Target sequence: MKCTLELADEYEYLKEDYVEPYPVVSIRLHRRELKGVIAVNALVDTGFDGALILSRSLGDYISRYVEPDGFEELDAAWIGIPCDVYVVNVQIDGRWFRVKSYLPRAGDLGTIVGRILLNKVYICLRGPERKLYFAKTPPSKSRR

Starting binder sequence: MEEPPPIYDADDNDDYDYDDDLTESNIKRRITVNPIIDEDGNYDEEGEEALAYVEELREELSEDEGLLVVFNERRLPAQ

The predicted pose of the binder on its target:
């Protein structure tokens, strides 16, 4: 069987002053207390071994309606970062997953998607084009 | 008994409840928020006005209707 990369959703890297363009994907967040869905662009970060980190602004919004489900230290650079934990439903590549999200108690890391979610999807980073894509099937196996 | 980090099963759709009924087709209202957070974690005046409007929209929705809130975030260096 031959699998080919098919374009389903195309995302452009974000370009901001003083940083290299970086890969983002659009995700959606849902929790009953929100009475709706949040849409946000999240940094694609294969270096993060969790599912989701919440930005300060997004976390403040969620905390208005949702009590934290827990408190954990997020391991980063050999130190723990104290975080409130919010269990949320997240849509990535059209599929819903229920995951822990981490809101650092201090600072703002931005909204970041990590390997718990990235390992569930076929994603192609096309750096020279400043684009990324979700594939619906894996690339062709063992062709060369 | 050892446990891996407490990570929810990302493929587990068996935990479906009423929240899973809020889809694109159930969205009746949409608002975009352009959040700016100061050093103390507070929204600026425009952000607070947007959040107040979000509360108004939430009051207008019936139980089966949903709100789409688009967070237009940027990763910018601090001034």
């Amino acid at each position: 069987m031959k699998c080919t990369l098919e374009l389903a959703d195309e995302y452009e890297y974000l370009k901001e002053d003083y940083v290299e363009p970086y890969p983002v994907v659009s995700i959606r967040l849902h929790r009953r207390e929100l009475k709706g869905v949040i849409a946000v662009n999240a940094l694609v970060d294969t270096g993060f071994d969790g599912a989701l980190i919440l930005s300060r602004s997004l976390g403040d919004y969620i905390s208005r309606y949702v009590e934290p489900d827990g408190f954990e230290e997020l391991d980063a650079a050999w130190i723990g970062i104290p975080c409130d934990v919010y269990v949320v439903n997240v849509q990535i590549d059209g599929r819903w997953f229920r995951v822990k999200s981490y809101l650092p108690r201090a600072g703002d890391l931005g909204t970041i998607v990590g390997r718990i979610l990235l390992n569930k999807v076929y994603i192609c980073l096309r750096g020279p084009e400043r684009k990324l894509y979700f594939a619906k099937t894996p690339p062709s196996k063992s062709r060369r | 008994m050892e446990e891996p980090p407490p990570i929810y099963d990302a493929d587990d759709n068996d935990d479906y409840d009423y929240d899973d009924d809020l889809t694109e087709s159930n969205i009746k209202r949409r608002i975009t928020v352009n959040p700016i957070i100061d050093e103390d974690g507070n929204y600026d005046e425009e952000g607070e006005e947007a959040l107040a409007y979000v509360e108004e929209l939430r009051e207008e929705l019936s139980e089966d209707e949903g709100l789409l809130v688009v967070f237009n975030e940027r990763r910018l260096p601090a001034q």

The target is a peptidase A2 domain-containing protein from the TACK group of archaea, and the binder is a 79-residue minibinder. Every structure and binding effect described here is computed rather than measured.

The site centres on a target strand running from G36 to V40 and the neighbouring helix that carries S57, D60, Y61, R64 and Y65. The starting binder pairs its second strand with that target strand through the backbones of L67 and V69, and sets F71 against target I38, V40, S57, L58 and Y61. Its own helix lies along the target helix, while a long acidic loop reaches toward target R28, H30 and F97. Each trial makes several swaps in the working design and is compared with that design.

Trial 1 makes P6->N, D11->I, V69->W and L76->Y. Binder V69 pairs with target V37 and A39, L76 rests on target E16, and the other two have no lasting contact. Predicted affinity decreases sharply. The complex cannot be placed reliably, so the new contacts are unknown. Tryptophan may be too bulky for the middle of the paired strand, though it is not tested alone.

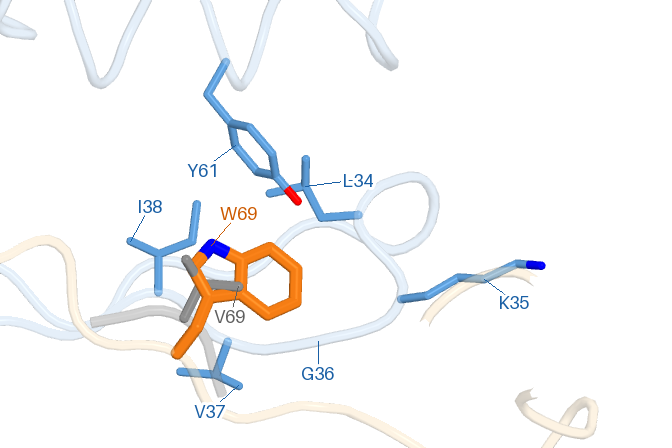
V69->W beside target V37, I38 and Y61, with the old side chain in gray, the new one in orange and target residues in blue. Throughout, dashed lines are the polar contacts of just the one model drawn; the discussion ignores those that don't recur across predictions.

Trial 2 combines D11->N, D20->E, L51->E and L68->K. Binder L51 lies against target Y61 and R64, and L68 against target V37; D20 grazes target H30 and N89, and D11 is free. The set is predicted to impair binding severely. Again no dependable pose emerges. Putting charges in place of two leucines that cover hydrophobic surface is a plausible cause.

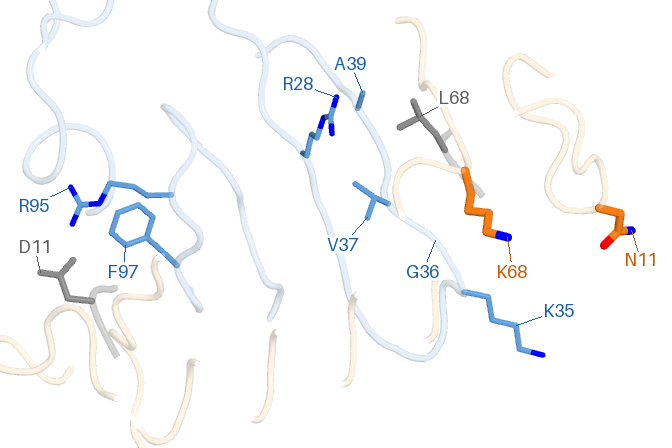
L68->K and D11->N, with target R28, V37, A39 and F97.

Trial 3 brings Y18->D, P35->I, G66->L and R75->Y. Binder Y18 brushes target R32, P35 sits on target S57, and G66 only skims target K35 and G36. R75 bonds through its backbone to target E16 and Y22 and leans on the latter. Predicted affinity increases, and all four swaps enter the working design.

In a shifted pose, binder L66 covers target K35 and G36, and Y75 both packs against and hydrogen bonds to target D108. Binder Y43 gains a hydrogen bond to target D60, while E48 loses its salt bridge to target R64. The new D18 and I35 touch little. Added packing at both ends of the binder strand probably helps, but the credit cannot be divided.

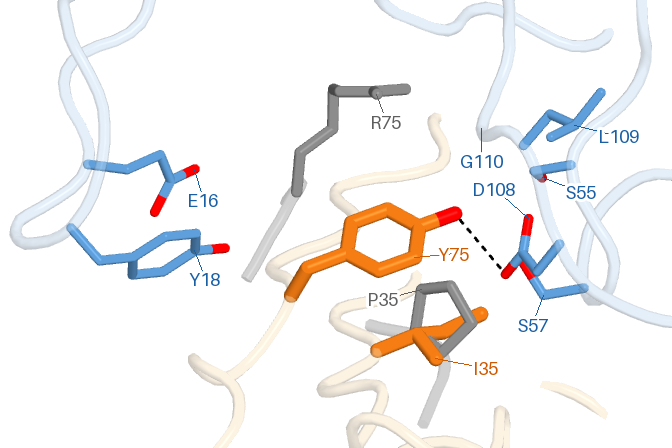
R75->Y and P35->I, with target E16, Y18, S57 and D108.

Trial 4 makes two swaps in the binder helix, E49->A and V54->A. E49 has no regular partner, and V54 packs against target Y61. The pair is predicted to improve binding, and both are carried forward. A49 stays free, A54 only grazes target Y61, and the pose moves. These contacts do not explain the gain; alanine favors helices, and a smaller residue at 54 may let the helix settle differently.

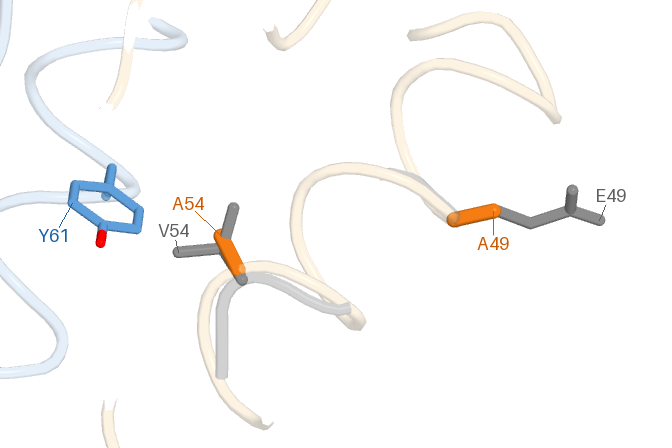
V54->A and E49->A, with target Y61.

Trial 5 tests D20->G, E55->Q, L68->I and E73->L. Binder E55 forms a salt bridge with target R64 and contacts Y65, L68 covers target V37, and E73 hydrogen bonds to target S55 and S57. D20 is unengaged. The result is a large decrease in predicted affinity.

Binder Q55 keeps target Y65 but loses the salt bridge, I68 makes only glancing contacts, and L73 leaves the serines as the pose shifts. Leucine cannot accept their hydrogen bonds, so lost polar pairing is a likely part of the cost.

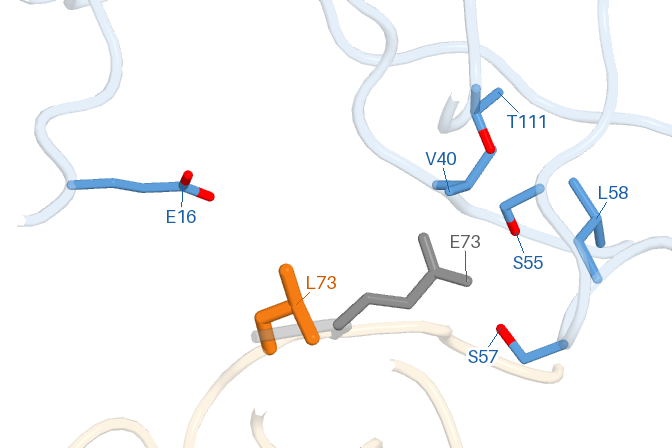
E73->L, with target E16, S55, S57 and T111.

Trial 6 makes D19->L, Y43->W, R58->Q and L68->T. Binder Y43 hydrogen bonds to target D60 and the S57 backbone. R58 bonds to the backbone of target E33 and L34 and lies along K35 and Y65. L68 covers target V37, and D19 is free. Binding is predicted to be much impaired.

Binder W43 still rests on target S57 but makes neither hydrogen bond. Q58 bonds to target K35 and Y61 instead, T68 stays on target V37, and L19 reaches target H30, N89 and W96. The shifted pose also breaks the salt bridge from binder E24 to target R28. The new contacts apparently do not make up for the polar ones displaced.

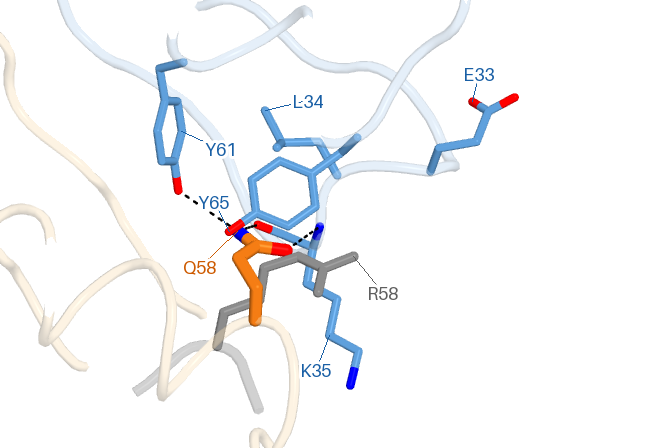
R58->Q, with target E33, L34, K35, Y61 and Y65.

Trial 7 pairs Y16->D with Y75->T. Binder Y16 has no stable contact, while Y75 holds target D108. Predicted affinity decreases steeply. D16 remains free, and T75 moves to target Y22, V24, A42 and L43. The rearrangement costs binder Y43 its bond to target D60 and brings binder R30 and R58 near the like charges of target R28 and K35. Threonine may be too short to hold the strand end at target D108.

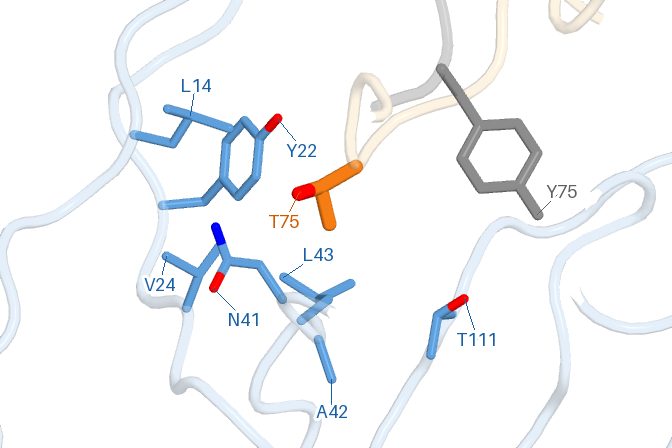
Y75->T, with the old binder overlaid on the new pose, near target Y22, V24, A42 and L43.

Trial 8 changes two loop residues, N13->E and S62->W. Binder N13 is free, and S62 brushes target K35. Predicted affinity is essentially unchanged, and the swaps are not kept. E13 grazes target R98, W62 finds no partner, and binder L61 loses a backbone bond to target K35. Both positions seem peripheral.

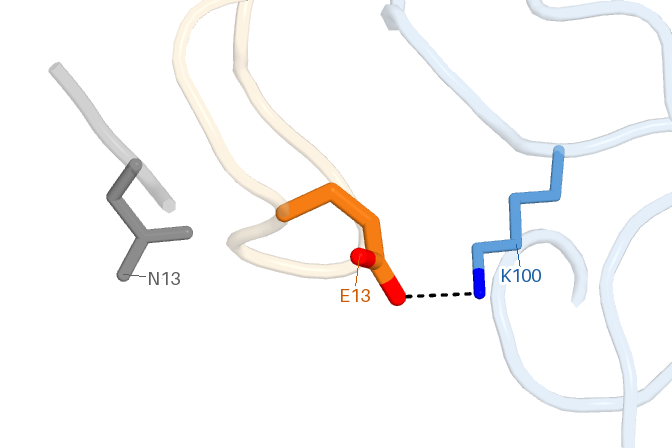
N13->E, with the old binder overlaid on the new pose, near target K100.

Trial 9 makes P4->N, D9->L, E65->I and F71->Y. Binder F71 fills the patch formed by target I38, V40, S57, L58 and Y61. D9 skims target R98, E65 skims target K35, and P4 is free. Together they are predicted to impair binding greatly.

Binder Y71 keeps the same neighbours and the other new residues touch little, but the pose shifts, separating binder E24 from target R28 and binder Y43 from its bond with target D60. An unpaired hydroxyl in a largely hydrophobic patch could be responsible, though the contacts do not establish this.

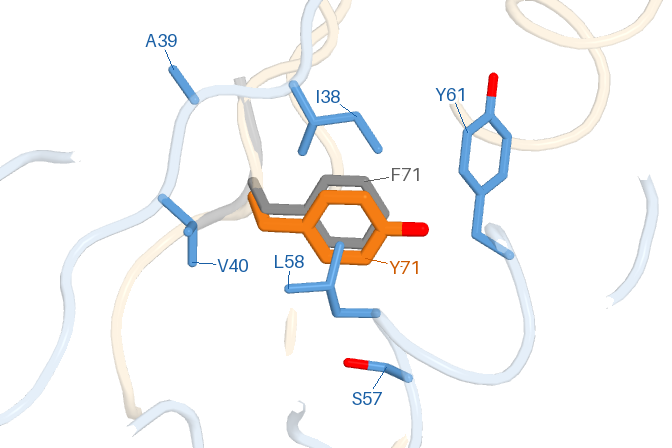
F71->Y, with target I38, V40, S57, L58 and Y61.

Trial 10 introduces D21->G, E48->L and L51->Y. Binder L51 lies on target Y61, and the two acids have no lasting partners in the working design. Predicted affinity increases, and all three swaps are carried forward.

Binder Y51 spreads across target D60, Y61 and R64 and hydrogen bonds to the target S57 backbone. Binder A54 now packs on target Y61, and V69 on target I38. Since G21 and L48 remain free, the tyrosine is the likeliest contributor: its ring covers more of the helix, and its hydroxyl offers a bond that leucine cannot.

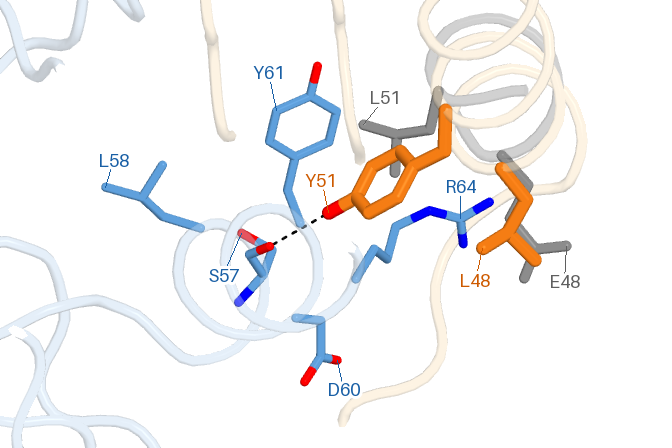
L51->Y and E48->L, with target S57, D60, Y61 and R64.

Trial 11 makes I7->V and D19->Q. Binder I7 brushes target F97 and R98, and D19 has no regular contact. Binding is predicted to stay about the same, so the working design stands. V7 loses its light touch and Q19 grazes target N89 and W96, probably too small an exchange to matter.

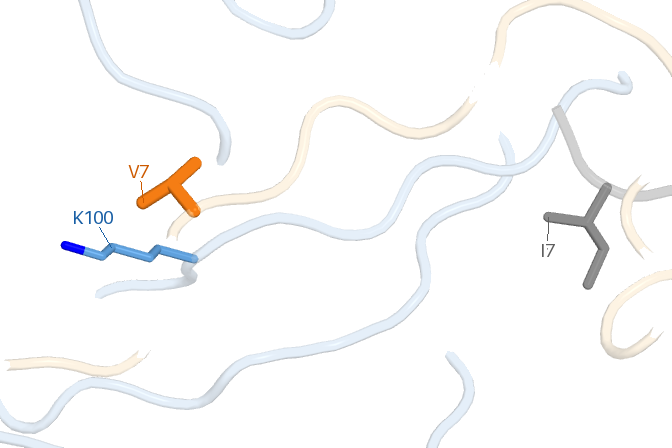
I7->V, with the old binder overlaid on the new pose, near target K100.

Trial 12 combines Y8->N, D12->E and E65->K. Binder Y8 skims target F97, E65 skims target K35, and D12 is free. A large decrease in affinity is predicted.

Binder N8 reaches target I116, E12 brushes target F97, and K65 stays near target K35, where a positive charge may be unwelcome. Farther away, binder Y51, A54 and V69 lose their packing on target D60, Y61 and I38, respectively. The local contacts do not explain that loosening.

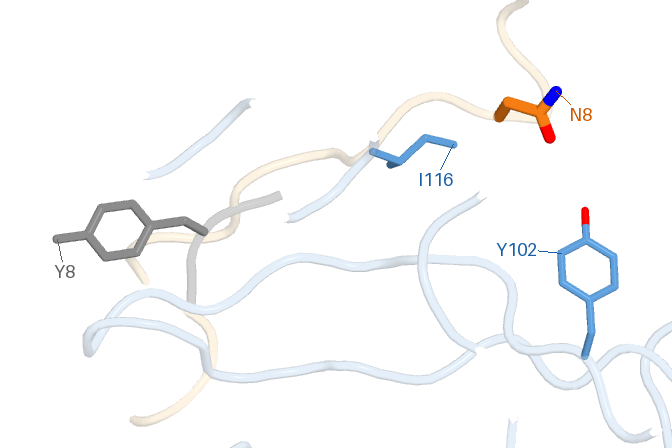
Y8->N, with the old binder overlaid on the new pose, near target Y102 and I116.

Trial 13 makes P6->E, Y43->F, Y51->L and Y75->R. Binder P6 is free. Y43 and Y51 both bond to the target S57 backbone and lie on D60, with Y43 also bonding to D60 and Y51 covering Y61 and R64. Y75 holds target D108. The combination is predicted to impair binding heavily.

In the shifted pose, binder F43 keeps only its packing on target S57, and L51 only that on target Y61. R75 forms a salt bridge with target D108 and a backbone bond to target E16. These apparently cannot offset removing both hydroxyls from the target helix.

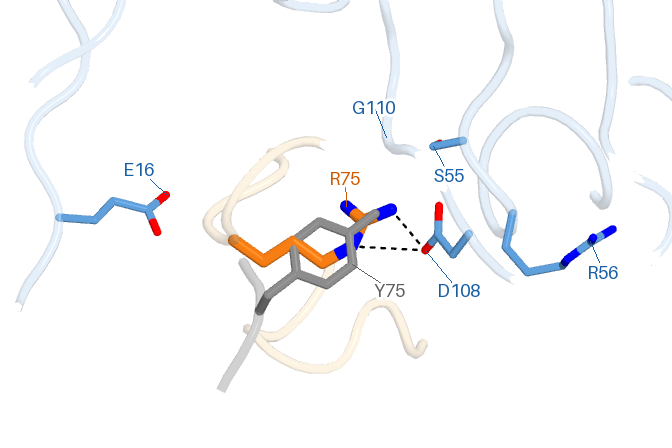
Y75->R, with target E16, R56 and D108.

Trial 14 tests P5->M, P6->S and A54->K. Neither binder proline has a lasting contact, and A54 sits against target Y61. Predicted affinity decreases by a wide margin. None of the new residues engages the target, and the pose moves enough that binder Y43 and Y51 both lose their bonds to the target S57 backbone. Lysine probably fits poorly where the helices meet, although the loss of two stiffening prolines may contribute.

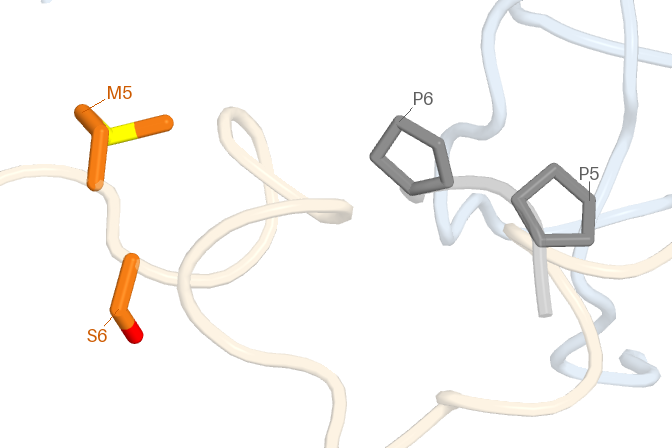
P5->M and P6->S, with the old binder overlaid on the new pose and no target residue close enough to draw.

Trial 15 makes D12->G, Y51->L, L66->A and Y75->R. Binder Y51 spans the target helix from S57 to R64, L66 covers target K35 and G36, Y75 holds target D108, and D12 is free. These swaps are predicted to impair binding.

Binder L51 retreats to target Y61, A66 scarcely reaches its neighbours, and R75 again pairs with target D108. Binder Y43 loses its bond to the target S57 backbone. The decrease is milder than in trial 13, which shares two of these swaps. That fits a benefit from keeping Y43, but other differences prevent a clean comparison.

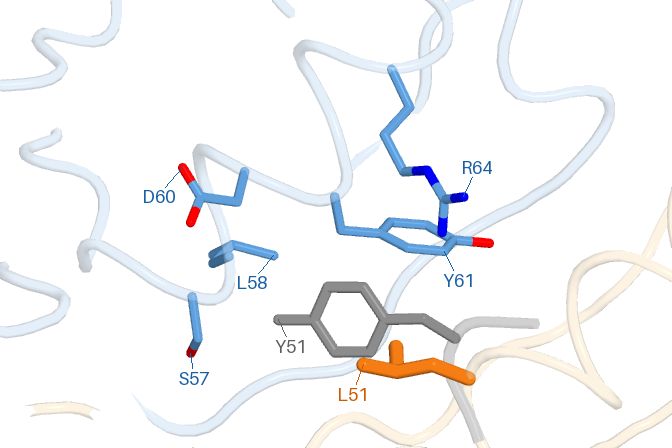
Y51->L, with target S57, D60, Y61 and R64.

Trial 16 brings A10->W, S62->E, L67->W and R74->F. Binder L67 pairs by its backbone with target K35 and V37. A10 lightly touches the surface around target F97, S62 brushes target K35, and R74 is free. Predicted affinity decreases greatly.

Binder W67 preserves the backbone pairing, W10 only grazes target R98, and E62 and F74 have no partners. Binder Y51 slips off target D60, and A54 off target Y61. The large ring at 67 may crowd the junction of strand and helix, but no variant isolates it.

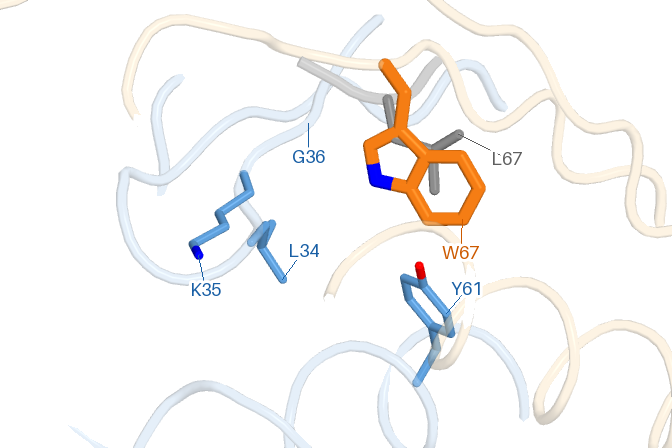
L67->W, with target L34, K35, G36 and Y61.

The best design overall is the one from trial 10: MEEPPPIYDADDNDDYDDDDGLTESNIKRRITVNIIIDEDGNYDEEGLAAYAYAEELREELSEDELLLVVFNERYLPAQ

It carries Y18->D, P35->I, G66->L and R75->Y from trial 3, E49->A and V54->A from trial 4, and D21->G, E48->L and L51->Y from trial 10. Its predicted affinity is far higher than that of the start, and its interface is modelled with confidence.

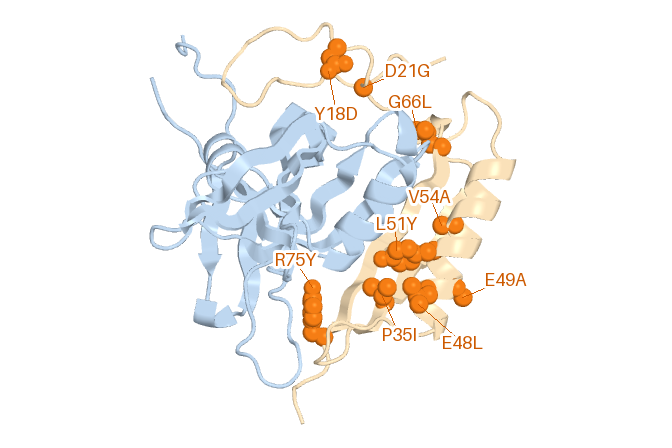
The whole final complex, with the target in pale blue, the binder in pale orange and side chains that differ from the start as orange spheres.

The predictions favor a binder strand paired with target K35, V37 and A39, with leucine or valine at binder positions 66 to 69 and phenylalanine at 71 in the hydrophobic patch. Toward the strand's end, they favor E73 to accept hydrogen bonds from target S55 and S57, and tyrosine at 75 against target D108. On the target helix, the preferred arrangement has binder tyrosines at 43 and 51 bonding to the S57 backbone, with a small residue at 54 beside target Y61. Around this core, binder E55 pairs with target R64, binder R58 bonds to the backbone of target E33 and L34, and binder E24 pairs with target R28.

The predictions disfavor sets of swaps that put tryptophan into the paired strand, add a hydroxyl at 71, place charges at 51, 54 or 68, or remove the hydrogen-bonding groups at 43, 51 and 73. New contacts from the acidic loop bring no clear predicted gain. Because every trial changes several residues, these preferences rest on combinations, and each remains an inference for any single position.